Researcher: The target is an insect odorant-binding protein: MNWKLLCWFTLGIFVDVESLTKQQLRNTAKTLRKSCMGKTQVAEDLIKDIEKGIFIEDRDVMCYMACIYQMTQVVKNNKLNYEASIKQVDLMYPAELKEGLKKSIEKCKDVAKKYKDICEASFWTTKCVYEDNPKDFIFA

The starting design is a 75-residue minibinder: NGEDGDEDREFRRRILDELIDYVKMQALVIELKILDAIEQAKGNPEKRRELREALRIVSQIKKLKIRILRIIFLQ

Predicted complex (target, then binder):
Amino acid sequence: MNWKLLCWFTLGIFVDVESLTKQQLRNTAKTLRKSCMGKTQVAEDLIKDIEKGIFIEDRDVMCYMACIYQMTQVVKNNKLNYEASIKQVDLMYPAELKEGLKKSIEKCKDVAKKYKDICEASFWTTKCVYEDNPKDFIFA
Amino acid sequence: NGEDGDEDREFRRRILDELIDYVKMQALVIELKILDAIEQAKGNPEKRRELREALRIVSQIKKLKIRILRIIFLQ
């Protein structure tokens, strides 16, 4: 009984966190891009057109994508986590994008299992998600 | 009831991990909104200063919530 109240209190300060608008997603993507370019040293020319479906097979691109997933808290134990991805989409994405993106993530959830390396897993999972629903795809 | 105690402790740890993850994810969304607001306040240094303080406060609240959750669920 008291645990539910304490959990509610603990979560209550953030309870009414509204998701990001589409414009806010794009604006914060610039901050995430800058951070992960610095961490991975990837050249901007290699990652600037990911939203347009240009997935260059370069190790630095792959690790850049892994960095984005790490910063958005969908990586657990150095692996892409399906449940964390769904929760993050529910909290972060605007309502008009959530359902389509969650369907794409579900379709692509087993792609990461083919790879031990988080950079490769991130690259091929992201490409799969883009190809399933290119219109609604947003990435840093 | 050693085995029942261990199963109950393991169940509480799983719940704790889920709650901590949720707190971190909510804090991230709030932090991203504040970062966006800082960019929109370009040319207003007082507003940007207030927003950076808000960002610091969100980080502190996140840490406090996680500490409280650990106290509640680890024992």

Where do they meet?

Modeller: The binder's first helix crosses a hydrophobic surface formed by target Phe14, Val17, Leu20, Leu91 and Met92, with target Lys76 and Lys87 offering charged partners. Its second helix meets the target's N-terminal helix. All structures here come from modelling, and the effects on binding are computed from them rather than measured.

Researcher: With the starting design as the baseline, what do Y22G, L28I and K65D do together?

Modeller: On the first helix, Tyr22 touches target Leu91 and Leu28 touches target Thr72. On the second, Lys65 hydrogen-bonds to the backbone of target Thr10 and Leu11. The variant is computed to be unfavorable and has no reliable placement. Glycine may loosen the helix, but any of the changes could be responsible.

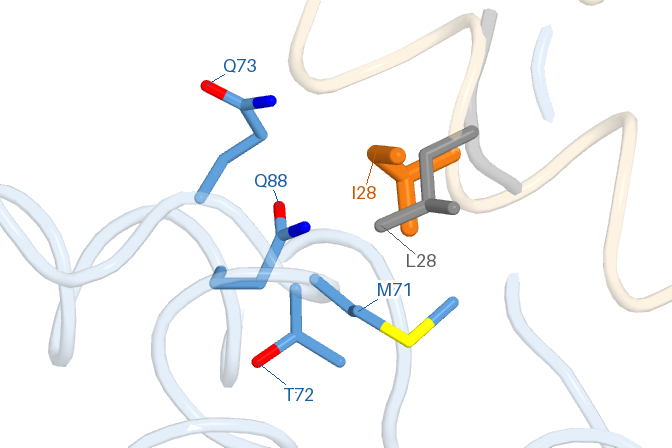
L28I near target Thr72 and Gln73, with the old side chain gray, the new one orange and target residues blue. Here and below, any dashes link polar atoms that lie close in one sampled model; the text counts only contacts that most of the models share.

Researcher: What about L32Q with K33N, further along the first helix?

Modeller: Binder Leu32 rests against target Leu20, Thr28 and Met92, while Lys33 lies along target Leu20 and hydrogen-bonds to the backbone of target Glu18. The modelled interaction gets much weaker, with no dependable bound arrangement. These polar amides probably cover the hydrophobic patch poorly.

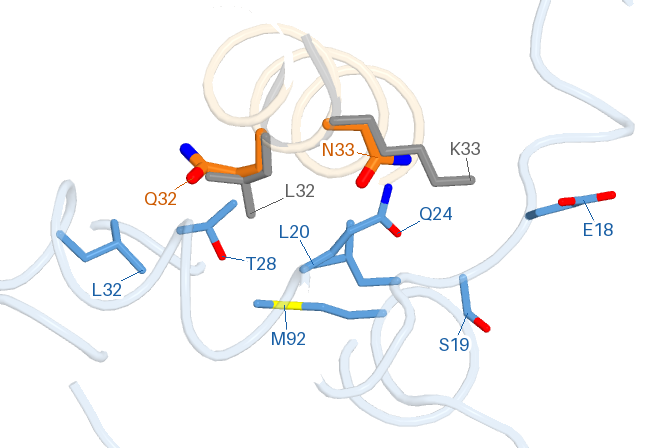
L32Q and K33N, laid onto the earlier design's pose, near target Glu18, Leu20 and Met92.

Researcher: And Y22S alone, removing the ring that meets target Leu91?

Modeller: Predicted binding is essentially unchanged, so the baseline stays. Serine makes no lasting contact, binder Gln26 loses its hydrogen bond to the backbone of target Phe14, and binder Ile72 picks up target Cys7. The ring seems dispensable.

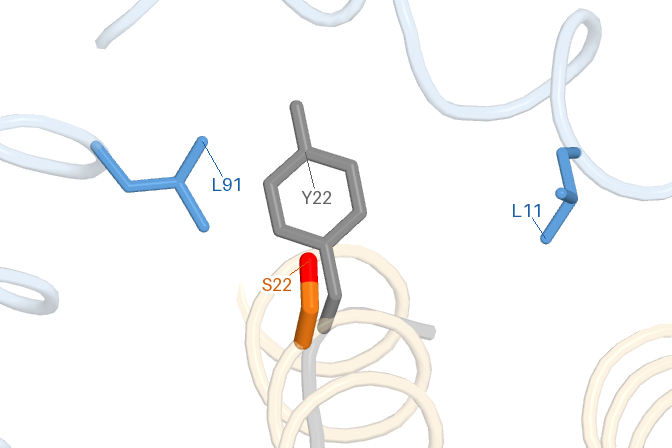
Y22S beside target Leu11 and Leu91.

Researcher: How does M25I with K65Q fare?

Modeller: Binder Met25, midway along the first helix, contacts target Gln73, Ala84, Lys87, Gln88 and Leu91; Lys65 meets the target's N-terminal helix. The pair is predicted to boost binding and becomes the baseline. Ile25 keeps most of those neighbors, Gln65 still bonds to the backbone of target Thr10, and binder Asp21 gains a salt bridge to target Lys87. Compact isoleucine may fit better, though neither change is isolated.

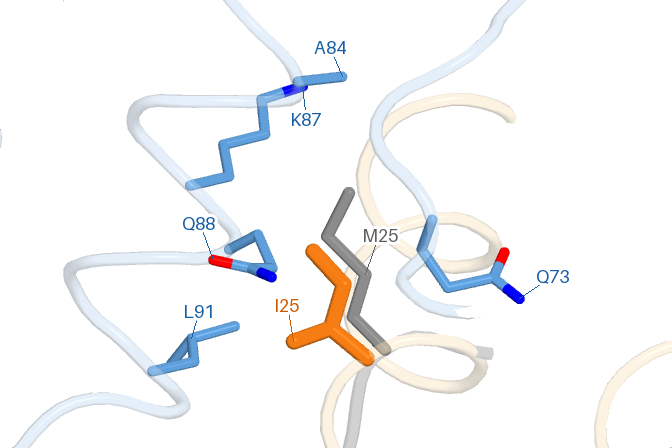
M25I among target Gln73, Lys87, Gln88 and Leu91.

Researcher: What happens with Y22L and A27V?

Modeller: Binder Tyr22 now touches target Leu11 and Leu91 and bonds to the backbone of target Asp16, while Ala27 sits against target Phe14. This combination is computed to be unfavorable. Leu22 only grazes target Leu91, and both Val27 and binder Ile30 lose target Phe14. Since Y22S is tolerated, valine's bulk is a plausible but unproven cause.

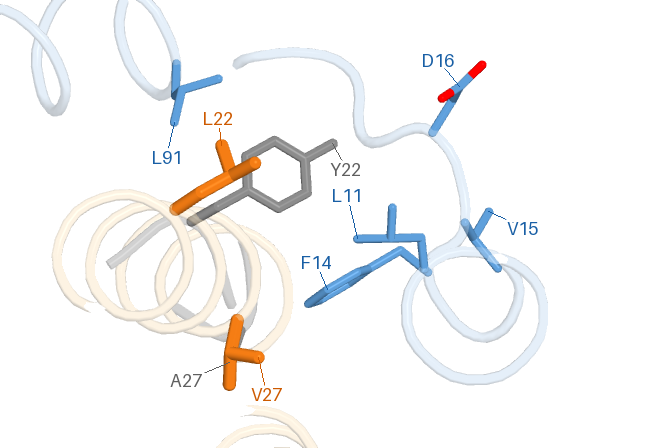
Y22L and A27V with target Leu11, Phe14, Asp16 and Leu91.

Researcher: Suppose Q26K, N44D and Q65M come together.

Modeller: Binder Gln26 contacts target Phe14, Val17 and Leu91, Gln65 bonds to target Thr10, and Asn44 is in a loop without a steady partner. The modelled interaction stays about as strong. Lys26 bonds to the backbone of target Val17, and Met65 lies against target Thr10, Ile13 and Phe14. Both positions apparently accept other long, flexible side chains, but the baseline is kept.

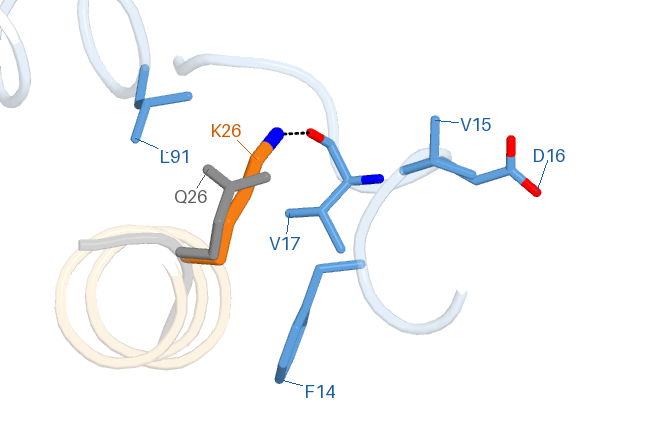
Q26K near target Phe14, Val17 and Leu91.

Researcher: What of R12I, K33L and F73W?

Modeller: Binder Arg12 has no stable target contact, Lys33 holds target Glu18 and Leu20, and Phe73, near the second helix's end, brushes target Cys7. The variant is predicted to diminish binding sharply, and its position becomes uncertain. Leucine cannot replace lysine's side-chain hydrogen bonding, which may matter, though the other changes could contribute.

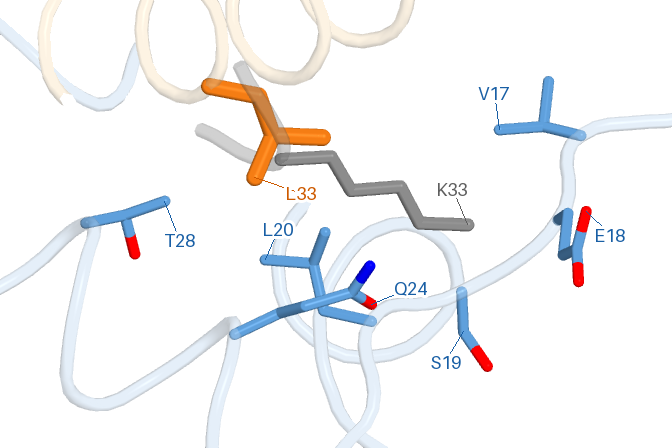
K33L beside target Glu18, Ser19 and Leu20.

Researcher: Binder Asp36, on the first helix, hydrogen-bonds to target Asn27. What does D36L do?

Modeller: It is computed to be roughly neutral and is not adopted. Leucine settles against target Gln24, Asn27 and Thr28, so added packing perhaps offsets the lost bond.

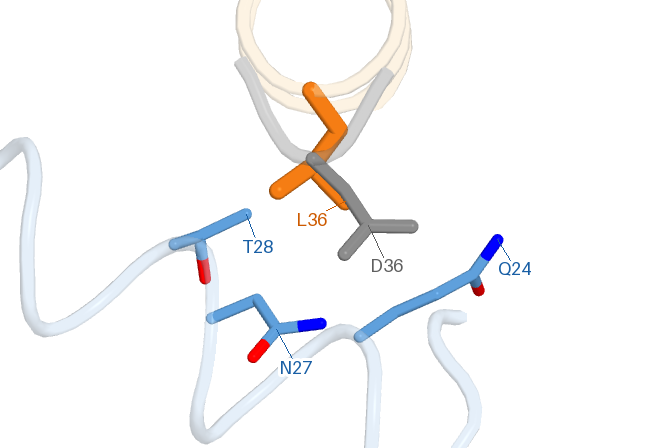
D36L with target Gln24, Asn27 and Thr28.

Researcher: And V58Y, where the second helix only skims target Phe14?

Modeller: The modelled interaction gets weaker. Tyrosine finds no steady partner, binder Ala27 loses target Phe14, and binder Ile61 loses target Ile13. The large ring may disturb how both helices meet this patch.

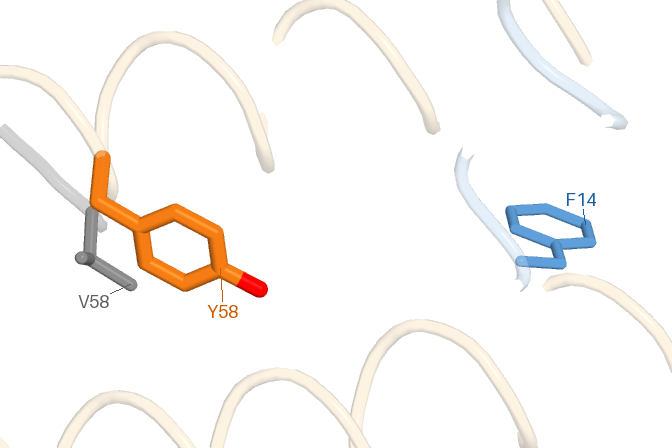
V58Y near target Phe14.

Researcher: Binder Ala27 also touches target Phe14. How does A27M do?

Modeller: It is predicted to diminish binding. Methionine fails to hold that contact, binder Val23 also loses target Phe14, and binder Gln26 loses its bond to that residue's backbone. Together with the A27V variant, this suggests there is room for only a small side chain.

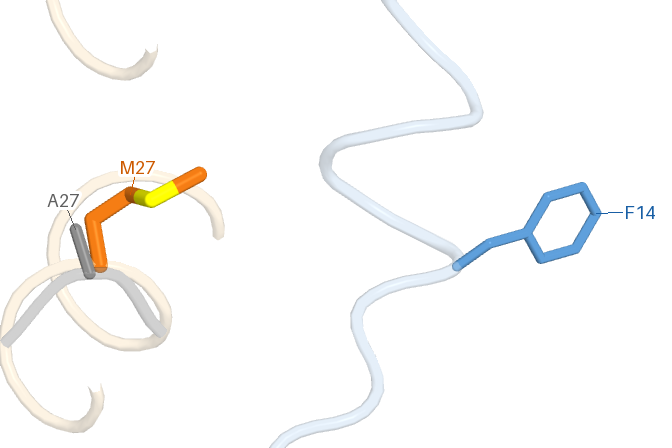
A27M beside target Phe14.

Researcher: What about Q26M, replacing the glutamine that bonds to the backbone of target Phe14?

Modeller: Computed binding hardly moves, and the baseline stands. Methionine still touches target Phe14, Val17 and Leu91, so packing seems to matter more here than the hydrogen bond.

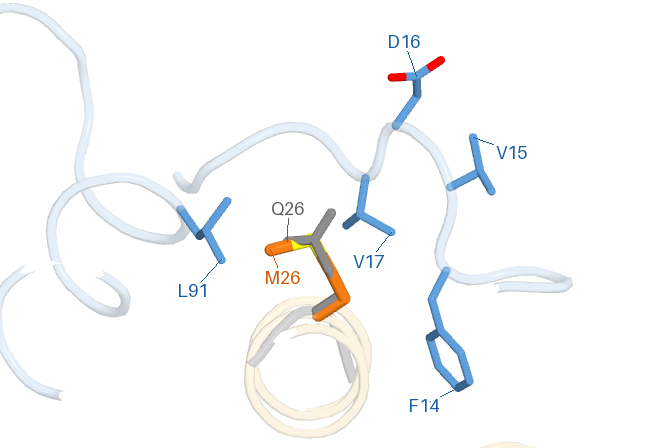
Q26M among target Phe14, Val17 and Leu91.

Researcher: What does K33T do alone, at the contact with target Glu18 and Leu20?

Modeller: It is computed to be strongly unfavorable, leaving no trustworthy docking geometry. Lysine probably supplies both a long hydrocarbon stem for target Leu20 and an amine that reaches the backbone. Threonine lacks that combination, as do the earlier asparagine and leucine.

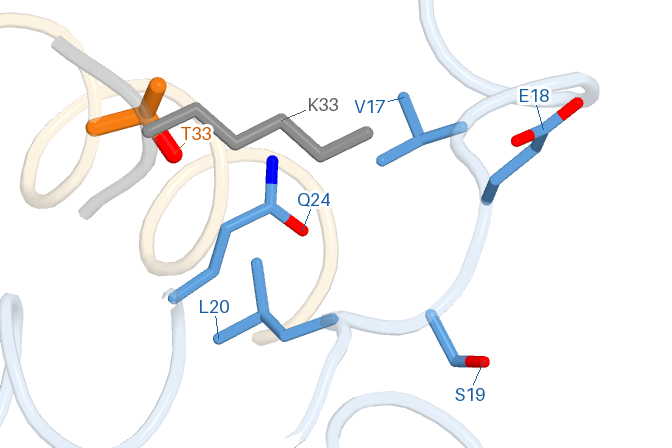
K33T near target Glu18, Ser19 and Leu20.

Researcher: And its neighbor, with L32T?

Modeller: Binder Leu32 nestles among target Leu20, Thr28, Met92 and the target's own Leu32. With threonine, the modelled interaction gets far weaker, and the binder cannot be placed reliably. As with glutamine, the likely problem is a polar group in a mostly nonpolar hollow.

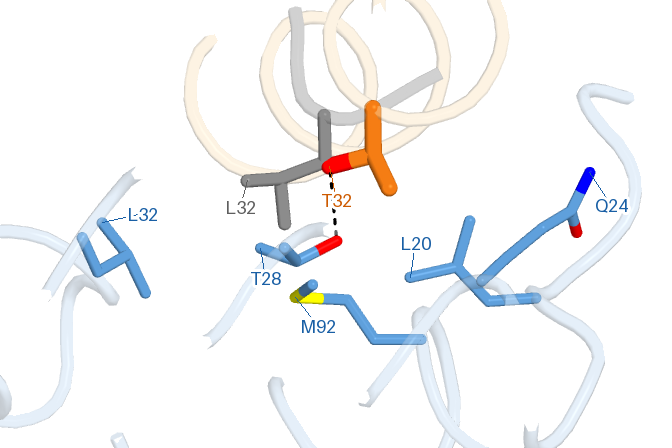
L32T among target Leu20, Thr28, Leu32 and Met92.

Researcher: How does Q26H compare, where glutamine meets target Phe14, Val17 and Leu91?

Modeller: This change is predicted to diminish binding. Histidine keeps those neighbors without the backbone hydrogen bond, while binder Tyr22 loses target Asp16 and Leu91. Methionine manages without that bond, so the rigid ring is the likelier cause.

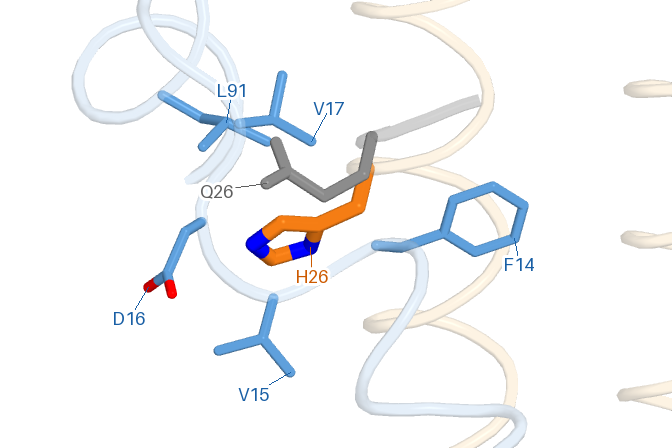
Q26H beside target Phe14, Val17 and Leu91.

Researcher: What happens with I30W and D36F?

Modeller: On the first helix, Ile30 leans on target Phe14 and Val17, and Asp36 bonds to target Asn27. The pair is computed to be very unfavorable, with no well-defined complex. Binder position 36 tolerates leucine, so crowding by tryptophan seems plausible, although phenylalanine could share the blame.

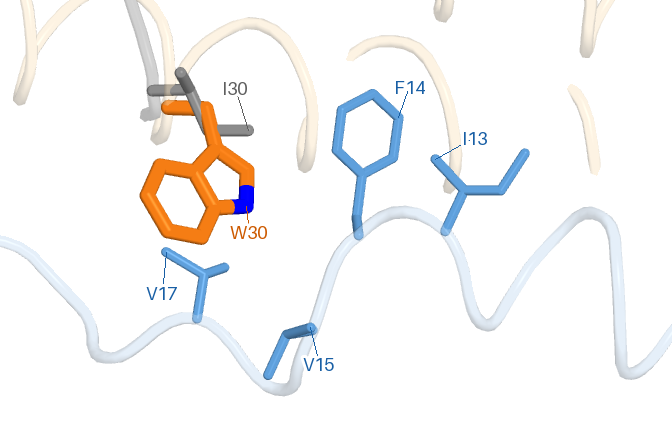
I30W near target Ile13, Phe14 and Val17.

Researcher: How about E18S, Y22T and P45R?

Modeller: Binder Glu18, on the first helix, forms a salt bridge with target Lys87, and Tyr22 contacts target Leu11, Asp16 and Leu91. Pro45 starts the second helix and has no regular partner. The modelled interaction gets stronger, making this the baseline. Ser18 and Thr22 both hydrogen-bond to target Lys87, which loses its salt bridges, while Arg45 stays unengaged. Small hydroxyl groups may suit that lysine, but no single change can take the credit.

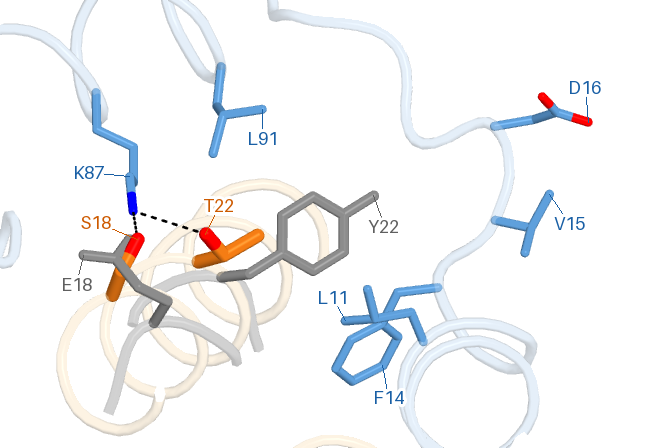
Y22T and E18S with target Asp16, Lys87 and Leu91.

Researcher: Binder Leu28 now rests on target Thr72 and Gln73. What does L28D do?

Modeller: It is predicted to diminish binding greatly, and no convincing placement emerges. Aspartate probably gives up leucine's packing while putting a charge where water has limited access.

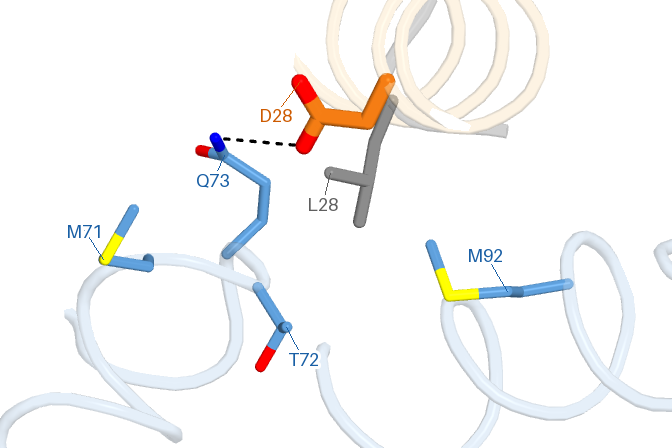
L28D near target Met71, Thr72, Gln73 and Met92.

Researcher: And E39M, late in the first helix, where glutamate has no persistent target contact?

Modeller: The change is computed to be favorable and joins the baseline. Methionine reaches target Asn27, binder Asp36 gains target Gln24, and binder Lys33 bonds to the backbone of target Ser19. A flexible nonpolar side chain appears to extend the interface's edge.

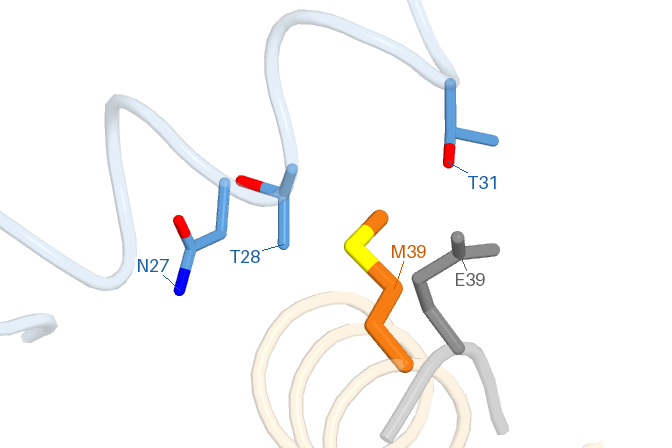
E39M beside target Asn27, Thr28 and Thr31.

Researcher: A turn away, binder Leu35 lightly touches target Thr28 and Thr31. What about L35I?

Modeller: It is predicted to boost binding and is carried forward. Isoleucine sits firmly against target Thr31, perhaps because branching nearer the backbone brings a methyl group within better reach.

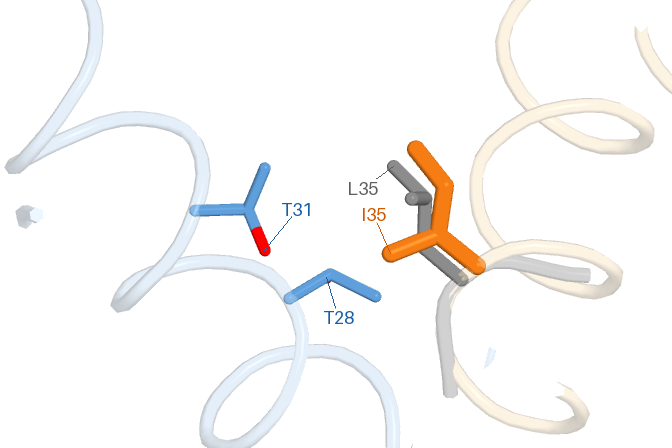
L35I with target Thr28 and Thr31.

Researcher: Which design comes out best overall?

Modeller: The one carrying E18S, Y22T, M25I, L35I, E39M, P45R and K65Q, whose modelled interaction is far stronger than the starting design's: NGEDGDEDREFRRRILDSLIDTVKIQALVIELKIIDAIMQAKGNREKRRELREALRIVSQIKKLQIRILRIIFLQ

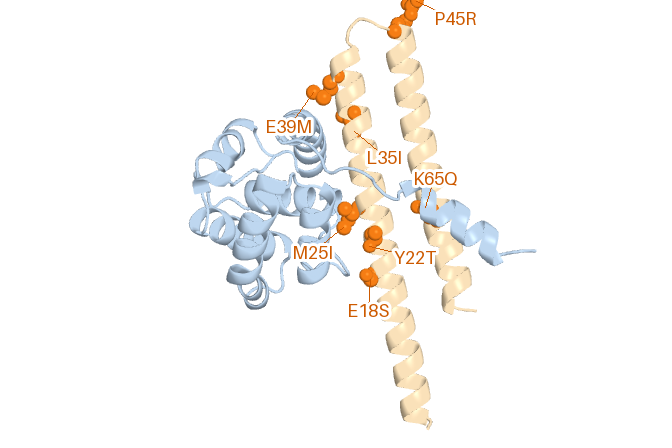
The final complex, with the target pale blue, the binder pale orange and side chains that differ from the start as orange spheres.

Researcher: So what does this target want from a binder?

Modeller: The predictions favor an aliphatic face on the first helix: Ile25 against target Leu91, Leu28 against target Thr72, Val29 and Ile30 around target Val17, and Leu32 beside target Leu20. They also favor lysine at binder position 33, reaching the target's loop backbone, and a small alanine at 27 beside target Phe14, which binder Ile61 and Gln65 meet from the second helix.

At the edges, they favor isoleucine at binder position 35, methionine at 39 and, as part of a combined change, small hydroxyl side chains at 18 and 22 facing target Lys87. Binder positions 26 and 65 accept long, flexible side chains. The predictions disfavor polar replacements at binder positions 28 and 32, shorter residues at 33, histidine at 26, and extra bulk at 27, 58 and possibly 30.